The target is desulfoferrodoxin, a non-heme iron protein from Syntrophotalea carbinolica. The site in question is a patch of short strands and loops that includes a pair of adjacent cysteines.

Target sequence: MAEKLEVYKCELCGNIVEVLHGGAGELVCCGKPMNLLNENTVDAAKEKHVPVIEKTNDGIIVKVGSVAHPMEEKHFIQWIELIANGKAYRQHLSPGDKPEACFPLITGPLKVREYCNLHGLWSSEG

The starting binder was a 125-residue nanobody (VHH): EVQLLESGGGEVQPGGSLRLSCAASGFTISDYPLSWYRQAPGKQREWVSTIGPEGTTYYAESVKGRFTISRDNAKNTLYLQMSSLRAEDTAVYYCAKWPGDGPFVVITSEEQVYWGQGTLVTVKP

Computed backbone of the complex, before any changes:
């Protein structure tokens, strides 16, 4: 059963969806149940993938990661997401961009996620 | 009415080969992704392979390099060529079509999926 904010990927065609509202049904694409992307489970460099949250007087900067991730045509961070106070913010990125995003100043607990097209979904809290 | 009819199962020795067929009626197989699934005794049904409408093929890791999915659009028939068979390949094999007109679907029970009756493949130990 899908839960809100879960990210699913079709391993066959590559479609990625994020769940806005969880229902009883199973998500299927290309004749196969879609794969739930579990955060922080892929065996890859944590220093390049775990997002880093910087709170400033003017807003929040999320960097991927403590060592900058490559932003190449075939290997890059596709988006950075900040989830807080019942809101979800998403910055889409392209090859050549800096692996970072700026968000409005938000108080309270923060969760951030990023998706690497080769190494999956990664997250941290602040 | 959608119908799927599997055939070609049987007993083989390890390392042997079999070709499974799935004759489809009630829809055009090249318009939908079609899949092979298998169910070993006491296990849940597991995905084996899919062919997309565009002809791209996908395989479970356990069968990559040994199984080939294909179709004959003129005969409206899906195939699974199995080679280098192992004891763990013993299962009832099913072809499957998901409901709806597109590759993305939400189901609430397996009764919504169109399954064939299955064909038993036994690889002798």
């Amino acid at each position: 059963m899908a839960e809100k904010l879960e990210v699913y990927k079709c391993e066959l065609c590559g479609n990625i969806v994020e769940v806005l509202h969880g229902g009883a049904g199973e998500l299927v694409c290309c004749g196969k149940p879609m794969n739930l992307l579990n955060e922080n489970t892929v065996d890859a460099a944590k220093e390049k993938h775990v997002p880093v949250i910087e709170k400033t007087n003017d807003g929040i900067i999320v960097k991927v990661g403590s060592v900058a991730h490559p932003m190449e045509e075939k290997h890059f961070i596709q988006w950075i997401e900040l989830i807080a106070n019942g809101k979800a913010y998403r910055q889409h990125l392209s090859p050549g961009d800096k692996p970072e995003a700026c968000f409005p100043l938000i108080t309270g607990p923060l969760k951030v996620r990023e998706y690497c097209n080769l190494h999956g979904l990664w997250s941290s809290e602040g | 009415e959608v119908q799927l009819l599997e055939s070609g199962g049987g007993e083989v020795q390890p390392g042997g080969s079999l070709r499974l067929s799935c004759a489809a009626s009630g829809f055009t197989i090249s318009d939908y992704p079609l899949s092979w699934y298998r169910q070993a005794p006491g296990k849940q049904r597991e995905w084996v392979s899919t062919i997309g409408p565009e002809g791209t093929t996908y395989y479970a890791e356990s069968v990559k390099g040994r199984f080939t999915i294909s179709r004959d659009n003129a005969k409206n028939t899906l195939y699974l060529q199995m080679s280098s068979l192992r004891a763990e390949d013993t299962a009832v094999y099913y072809c499957a079509k998901w409901p709806g007109d597109g590759p993305f679907v939400v189901i609430t029970s397996e009764e919504q999926v169109y399954w064939g009756q299955g064909t038993l493949v036994t690889v002798k130990p």

Every structure here was predicted, and every verdict on binding was computed from those models, not measured. Each variant was built on and compared with the best design so far, which I call the template. Target residues are always marked as such, and all others belong to the binder.

## Variant 1: V106I and T108V

Both substitutions were in CDR3. The starting design had no reliable docked pose, so neither old residue had contacts to assign. V106I with T108V, predicted call: no difference. The variant ranked just as poorly and could not be placed reliably either, so the start remained the template.

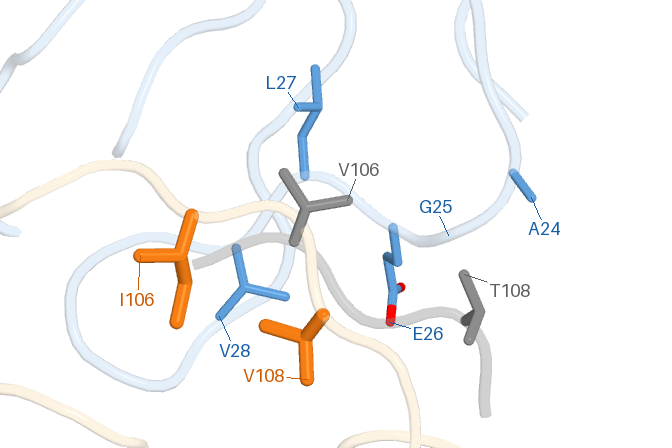
V106I and T108V near target residues A24 to V28, with old side chains in gray, new ones in orange and target residues in blue. Only one of the repeated predictions is pictured each time, with dashes for its possible hydrogen bonds; the text goes by what most predictions agree on, which may be fewer bonds.

## Variant 2: P33L and V105F

P33L changed CDR1 and V105F changed CDR3, again with no known prior contacts. Predicted binding with this pair improved greatly, and it became the template. A credible pose appeared, with L33 against target C30 and F105 both resting on target V28 and sharing a backbone hydrogen bond with it. Added hydrophobic surface probably helped seat the loops, though the credit cannot be divided between the substitutions.

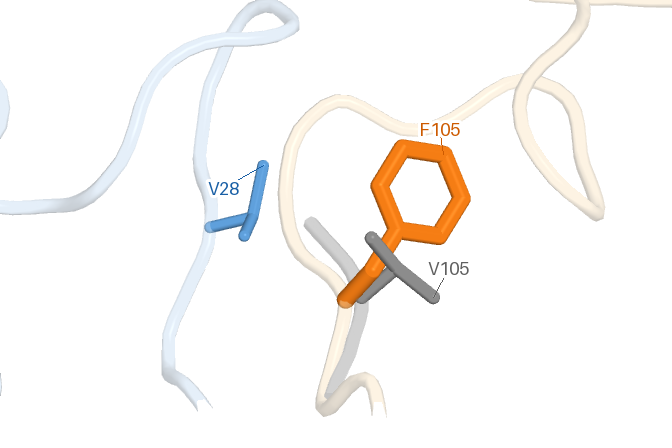
V105F beside target V28.

## Variant 3: Y58M and F104R

Y58 in CDR2 had touched target L12, C13 and C30, while F104 in CDR3 lay against target L27 and M34. Set against the template, the Y58M/F104R variant was far inferior in modelled binding. No dependable pose remained. Removing two aromatic rings from largely nonpolar patches, and putting a charge in place of one, was the likely cause.

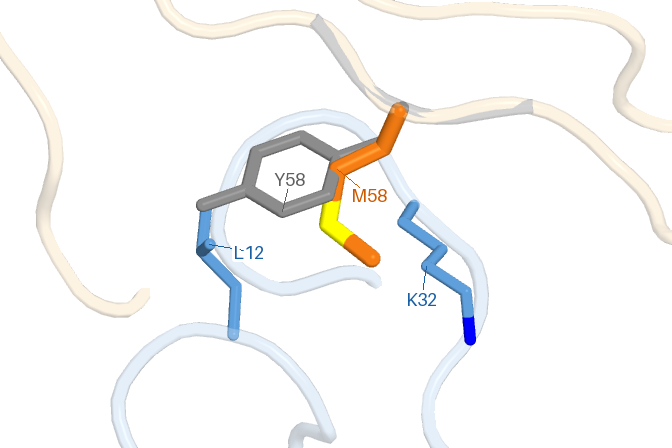
Y58M with target L12 and K32, the old binder superimposed on the new pose.

## Variant 4: T108V and Q112D

In CDR3, T108 had rested on target G25, and Q112 had no consistent partner. The thing to know about T108V with Q112D is that it left the predicted interaction about where it was. V108 still met target G25 and D112 stayed unengaged, suggesting that neither the lost hydroxyl nor the new charge mattered much. The template was kept.

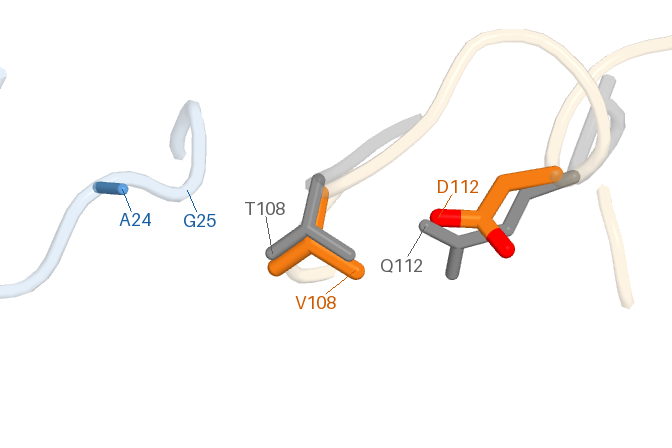
T108V and Q112D, shown with target A24 and G25.

## Variant 5: T50F and V106Q

T50 in CDR2 had sat against target C30 and hydrogen bonded to its backbone, while V106 touched target G25 and L27. Variant T50F/V106Q, assessed against the target: a large loss in predicted affinity. The binder could no longer be placed with confidence. A phenylalanine side chain cannot replace threonine's hydrogen bond and may have been too bulky, although the polar glutamine could also have hurt.

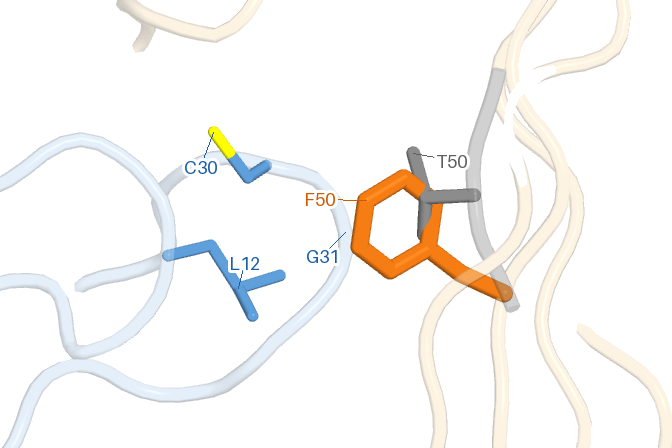
T50F near target L12, C30 and G31.

## Variant 6: T50Y and V106K

Here tyrosine replaced the threonine on target C30, and lysine replaced the valine on target G25 and L27. The computed call for T50Y with V106K: far worse. Again no trustworthy pose emerged. Crowding at position 50 would fit both this result and the previous one, but so would a dislike of flexible polar side chains beside target L27.

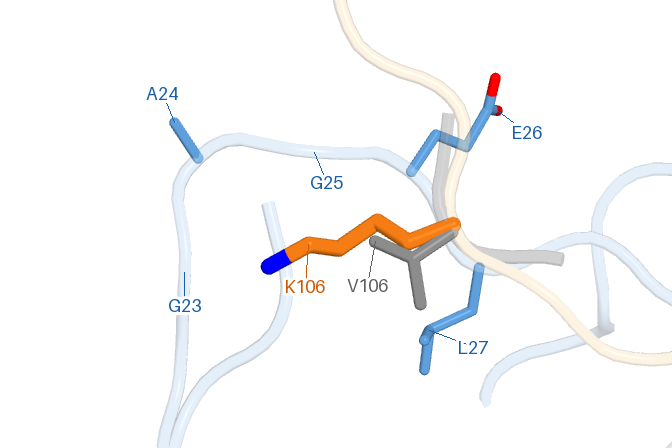
V106K alongside target residues G23 to L27.

## Variant 7: G52H

G52 in CDR2 had made no lasting contact with the target. Modelled binding with G52H improved, and the substitution was carried forward. H52 reached target C30, and F104 picked up a contact with target V17. The histidine may have filled spare room or steadied CDR2, as replacing a flexible glycine often does.

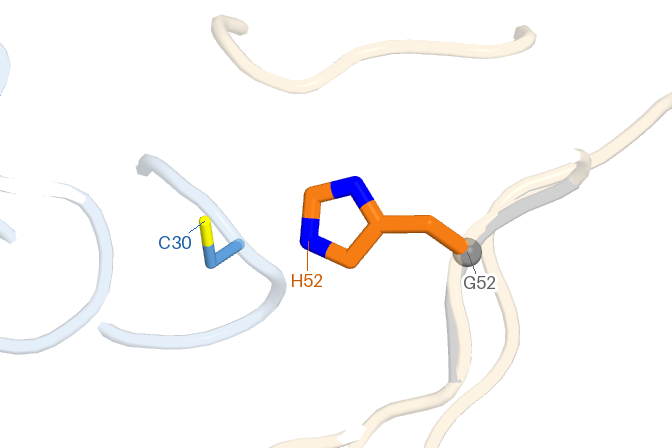
G52H next to target C30.

## Variant 8: V106Y and T108Q

V106 had covered target G25 and L27, and T108 also met target G25. Compared with the template, the V106Y/T108Q variant proved slightly superior in predicted binding and took its place. Y106 kept both contacts and added a hydrogen bond to the backbone of target G25, which Q108 only grazed. That bond could explain the small gain, though this pair alone did not separate the two changes.

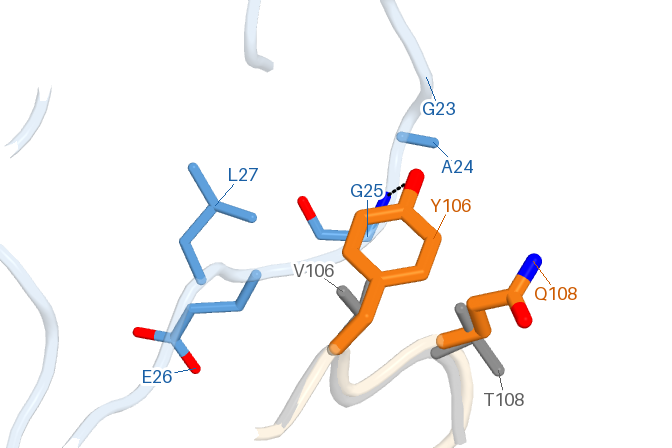
V106Y and T108Q with target residues G23 to L27.

## Variant 9: F105Q

F105 had engaged target V28 through both packing and a backbone hydrogen bond. The point about F105Q is that it weakened the predicted interaction. Q105 preserved the bond but not the packing, while H52 came away from target C30 and P103 from target C29. The ring therefore seemed to provide support that backbone pairing alone could not.

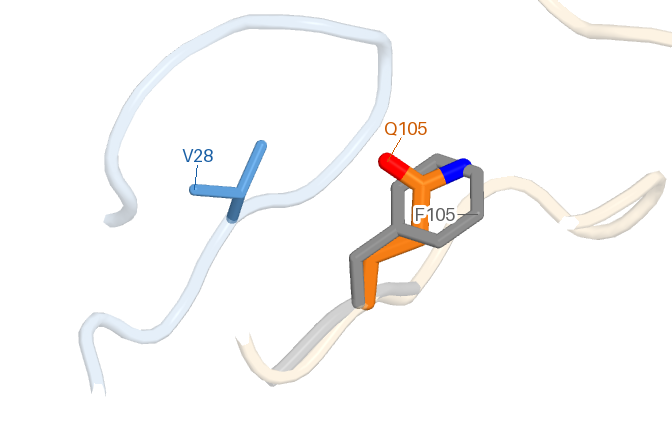
F105Q beside target V28.

## Variant 10: L33F and W98H

L33 had leaned on target C30, and W98 in CDR3 on target V28 and G31. Variant L33F/W98H, modelled against the target: a large drop in expected affinity. There was no reliable pose to inspect. Phenylalanine may have overfilled the leucine's space, or the smaller, more polar histidine may have covered the target poorly.

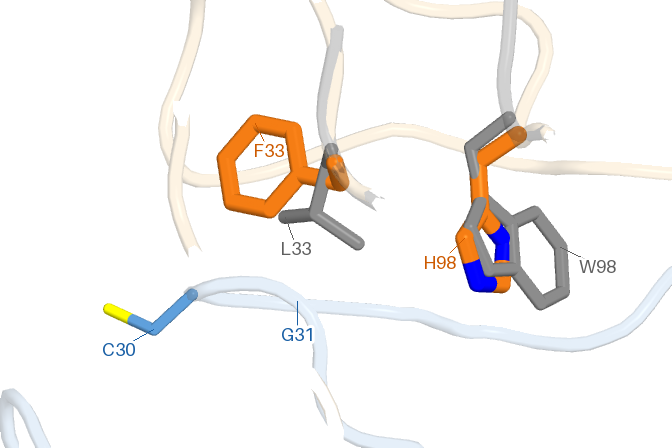
L33F and W98H with target C30 and G31, the old binder overlaid on the new pose.

## Variant 11: W98F

This time only the tryptophan lying on target V28 and G31 changed. W98F, predicted call: no real difference, so the template kept W98. F98 held both contacts. F104 traded target L27 for target N15 and C29, and Y58 lost target C13. A smaller nonpolar ring apparently sufficed, with some adjustment around it.

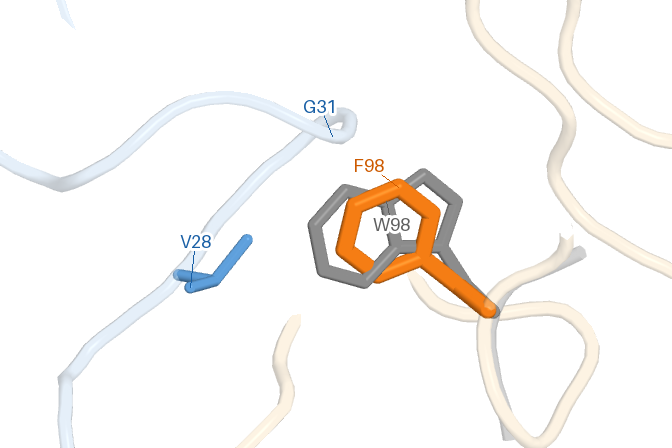
W98F with target V28 and G31.

## Variant 12: T50L and F104L

T50 had touched and hydrogen bonded to target C30, and F104 had covered target L27 and M34. Predicted binding with T50L and F104L worsened sharply. L50 still touched target C30 but without the hydrogen bond, and L104 sat on target C29 and M34. H52 and Y58 both lost target C30, and Y58 also lost target C13. New contacts from P103 to target C30 and from Y106 to the backbone of target A24 evidently did not compensate. A loosened CDR2 is a plausible reading, but either substitution could have been responsible.

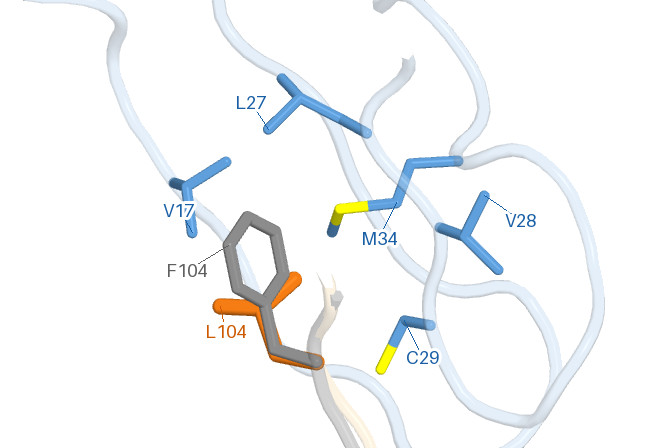
F104L among target V17, L27, V28, C29 and M34.

## Variant 13: Y106V

Y106 had lain over target G25 and L27, hydrogen bonding to the glycine's backbone. Set against the template, the Y106V variant was slightly inferior in computed binding. V106 retained only target L27, and P103 gained a contact with target C30. Because Q108 stayed put, this isolated a modest advantage for tyrosine, probably from its hold on target G25.

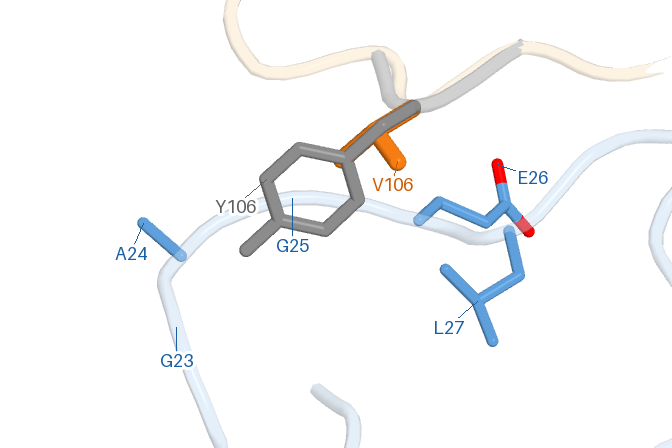
Y106V alongside target residues G23 to L27.

## Variant 14: I107K

I107 in CDR3 had paired backbones with target E26 and packed against target V28. What matters about I107K is that it weakened the modelled interaction. K107 kept the backbone bond, lay against target E26 and even formed a salt bridge with it. However, it left target V28, while H52 and Y58 lost target C30 and P103 lost target C29. Surface salt bridges compete with water, and this one probably could not repay the lost packing.

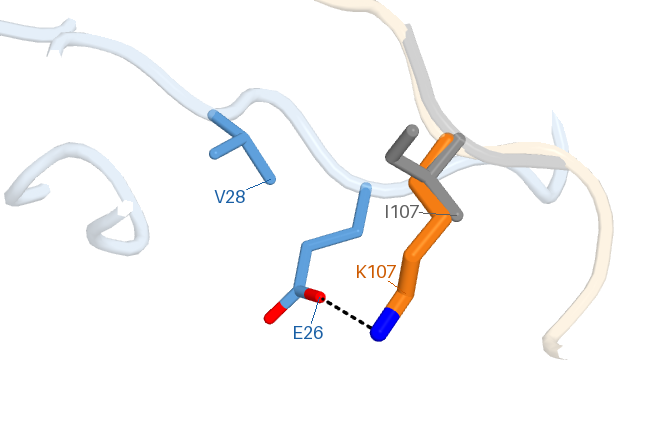
I107K with target E26 and V28.

## Variant 15: F105Y and Y106V

F105 had rested on target V28, and Y106 on target G25 and L27. Variant F105Y/Y106V, evaluated against the target: a large loss in predicted affinity. Y105 kept only its backbone bond to target V28, and V106 touched only target L27. Y58 lost target C13 but bonded to the backbone of target L12, Q108 bonded to that of target A24, and P103 met target C30. Since Y106V alone cost little, the extra damage pointed to F105Y, whose hydroxyl may have pushed the ring out of position.

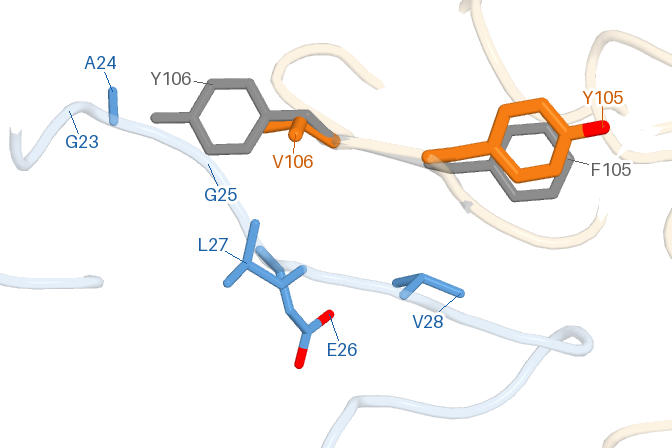
F105Y and Y106V along target residues G23 to V28.

## Variant 16: E54D and Y106V

E54 in CDR2 had no regular target partner, whereas Y106 had engaged target G25 and L27. The predicted call for E54D with Y106V: worse. D54 remained unengaged, V106 kept only target L27, P103 gained target C30, and F105 lost its packing on target V28. The drop exceeded that of Y106V alone, but the contacts did not explain how shortening residue 54 would cause it.

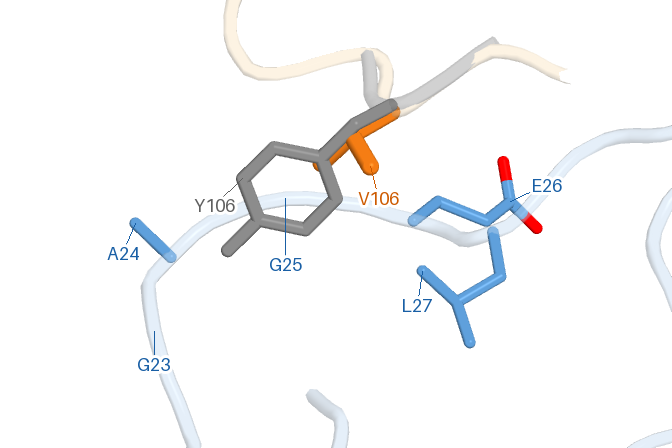
Y106V near target residues G23 to L27.

## Variant 17: H52L and W98Y

H52 had touched target C30, and W98 had covered target V28 and G31. Computed binding with H52L and W98Y worsened. Y98 kept both contacts and added a hydrogen bond to the backbone of target G31, but L52 found no stable partner. Y58 lost target C13 and I107 lost target V28, while P103 gained target C30. The new bond may have come at the expense of packing, though neither substitution was tested alone.

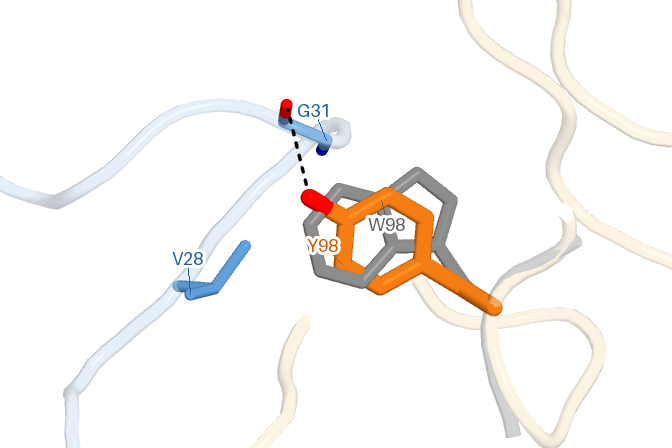
W98Y with target V28 and G31.

## Variant 18: H52L and Q108T

H52 had sat on target C30, and Q108 had only brushed target G25. Next to the template, the H52L/Q108T variant was essentially indistinguishable in predicted binding and was not adopted. L52 made no persistent contact, and T108 likewise just brushed target G25. The histidine's contact thus looked dispensable, which suggested that G52H had helped mainly by replacing glycine and cast suspicion on W98Y in the previous variant.

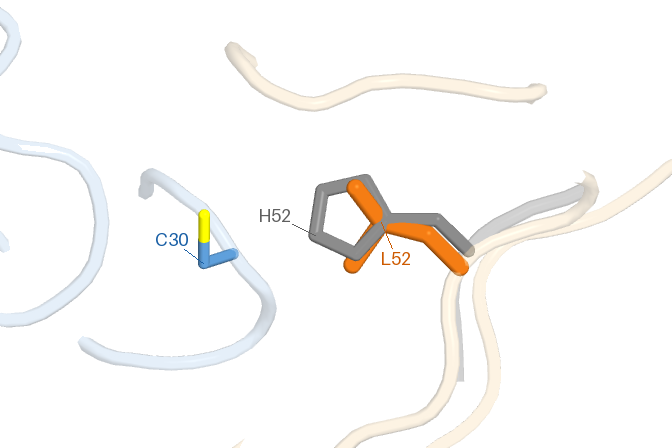
H52L near target C30.

## The best design and what the predictions favor

Variant 8 was the best overall, with predicted binding far better than the start and a confidently modelled interface. It carried P33L, G52H, V105F, V106Y and T108Q.

Final sequence: EVQLLESGGGEVQPGGSLRLSCAASGFTISDYLLSWYRQAPGKQREWVSTIHPEGTTYYAESVKGRFTISRDNAKNTLYLQMSSLRAEDTAVYYCAKWPGDGPFFYIQSEEQVYWGQGTLVTVKP

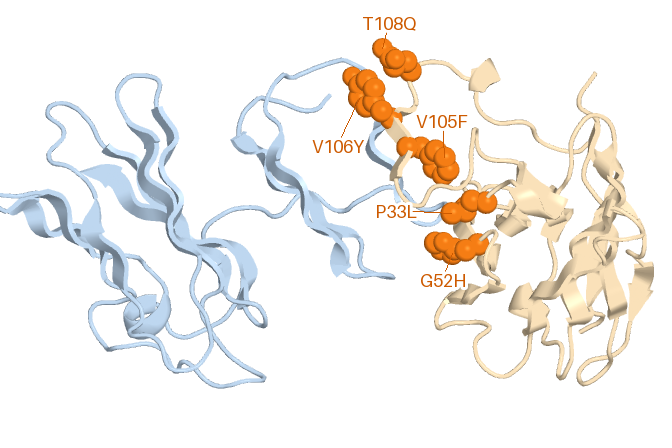
The whole final complex, with the target in pale blue, the binder in pale orange and side chains that differ from the start as orange spheres.

The predictions favor a CDR3 that pairs with the target's backbone, with I107 bonded to target E26, F105 to target V28 and P103 to target C30. Hydrophobic side chains reinforce that pairing. Phenylalanine at 105 and isoleucine at 107 cover target V28, helped by tryptophan or phenylalanine at 98, while F104 covers target L27 and M34. Tyrosine at 106 has a small edge over valine.

Around target C30, the preferred set is leucine at 33, a small hydrogen-bonding threonine at 50 and tyrosine at 58, although these positions were only changed in pairs. Histidine at 52 beats glycine, and leucine may serve as well. The framework also takes part, with Y37 bonding to the backbone of target G31 and W47 lying on target L12 and K32, but neither was varied. Position 108 appears tolerant.

The clearest things to avoid are glutamine or tyrosine at 105 and lysine at 107. Paired results also warn against bulk at 33 or 50, polar rings at 98, losing the aromatics at 58 or 104, glutamine or lysine at 106, and aspartate at 54. On this surface, the models favor keeping nonpolar packing intact over trading it for an extra hydrogen bond or salt bridge.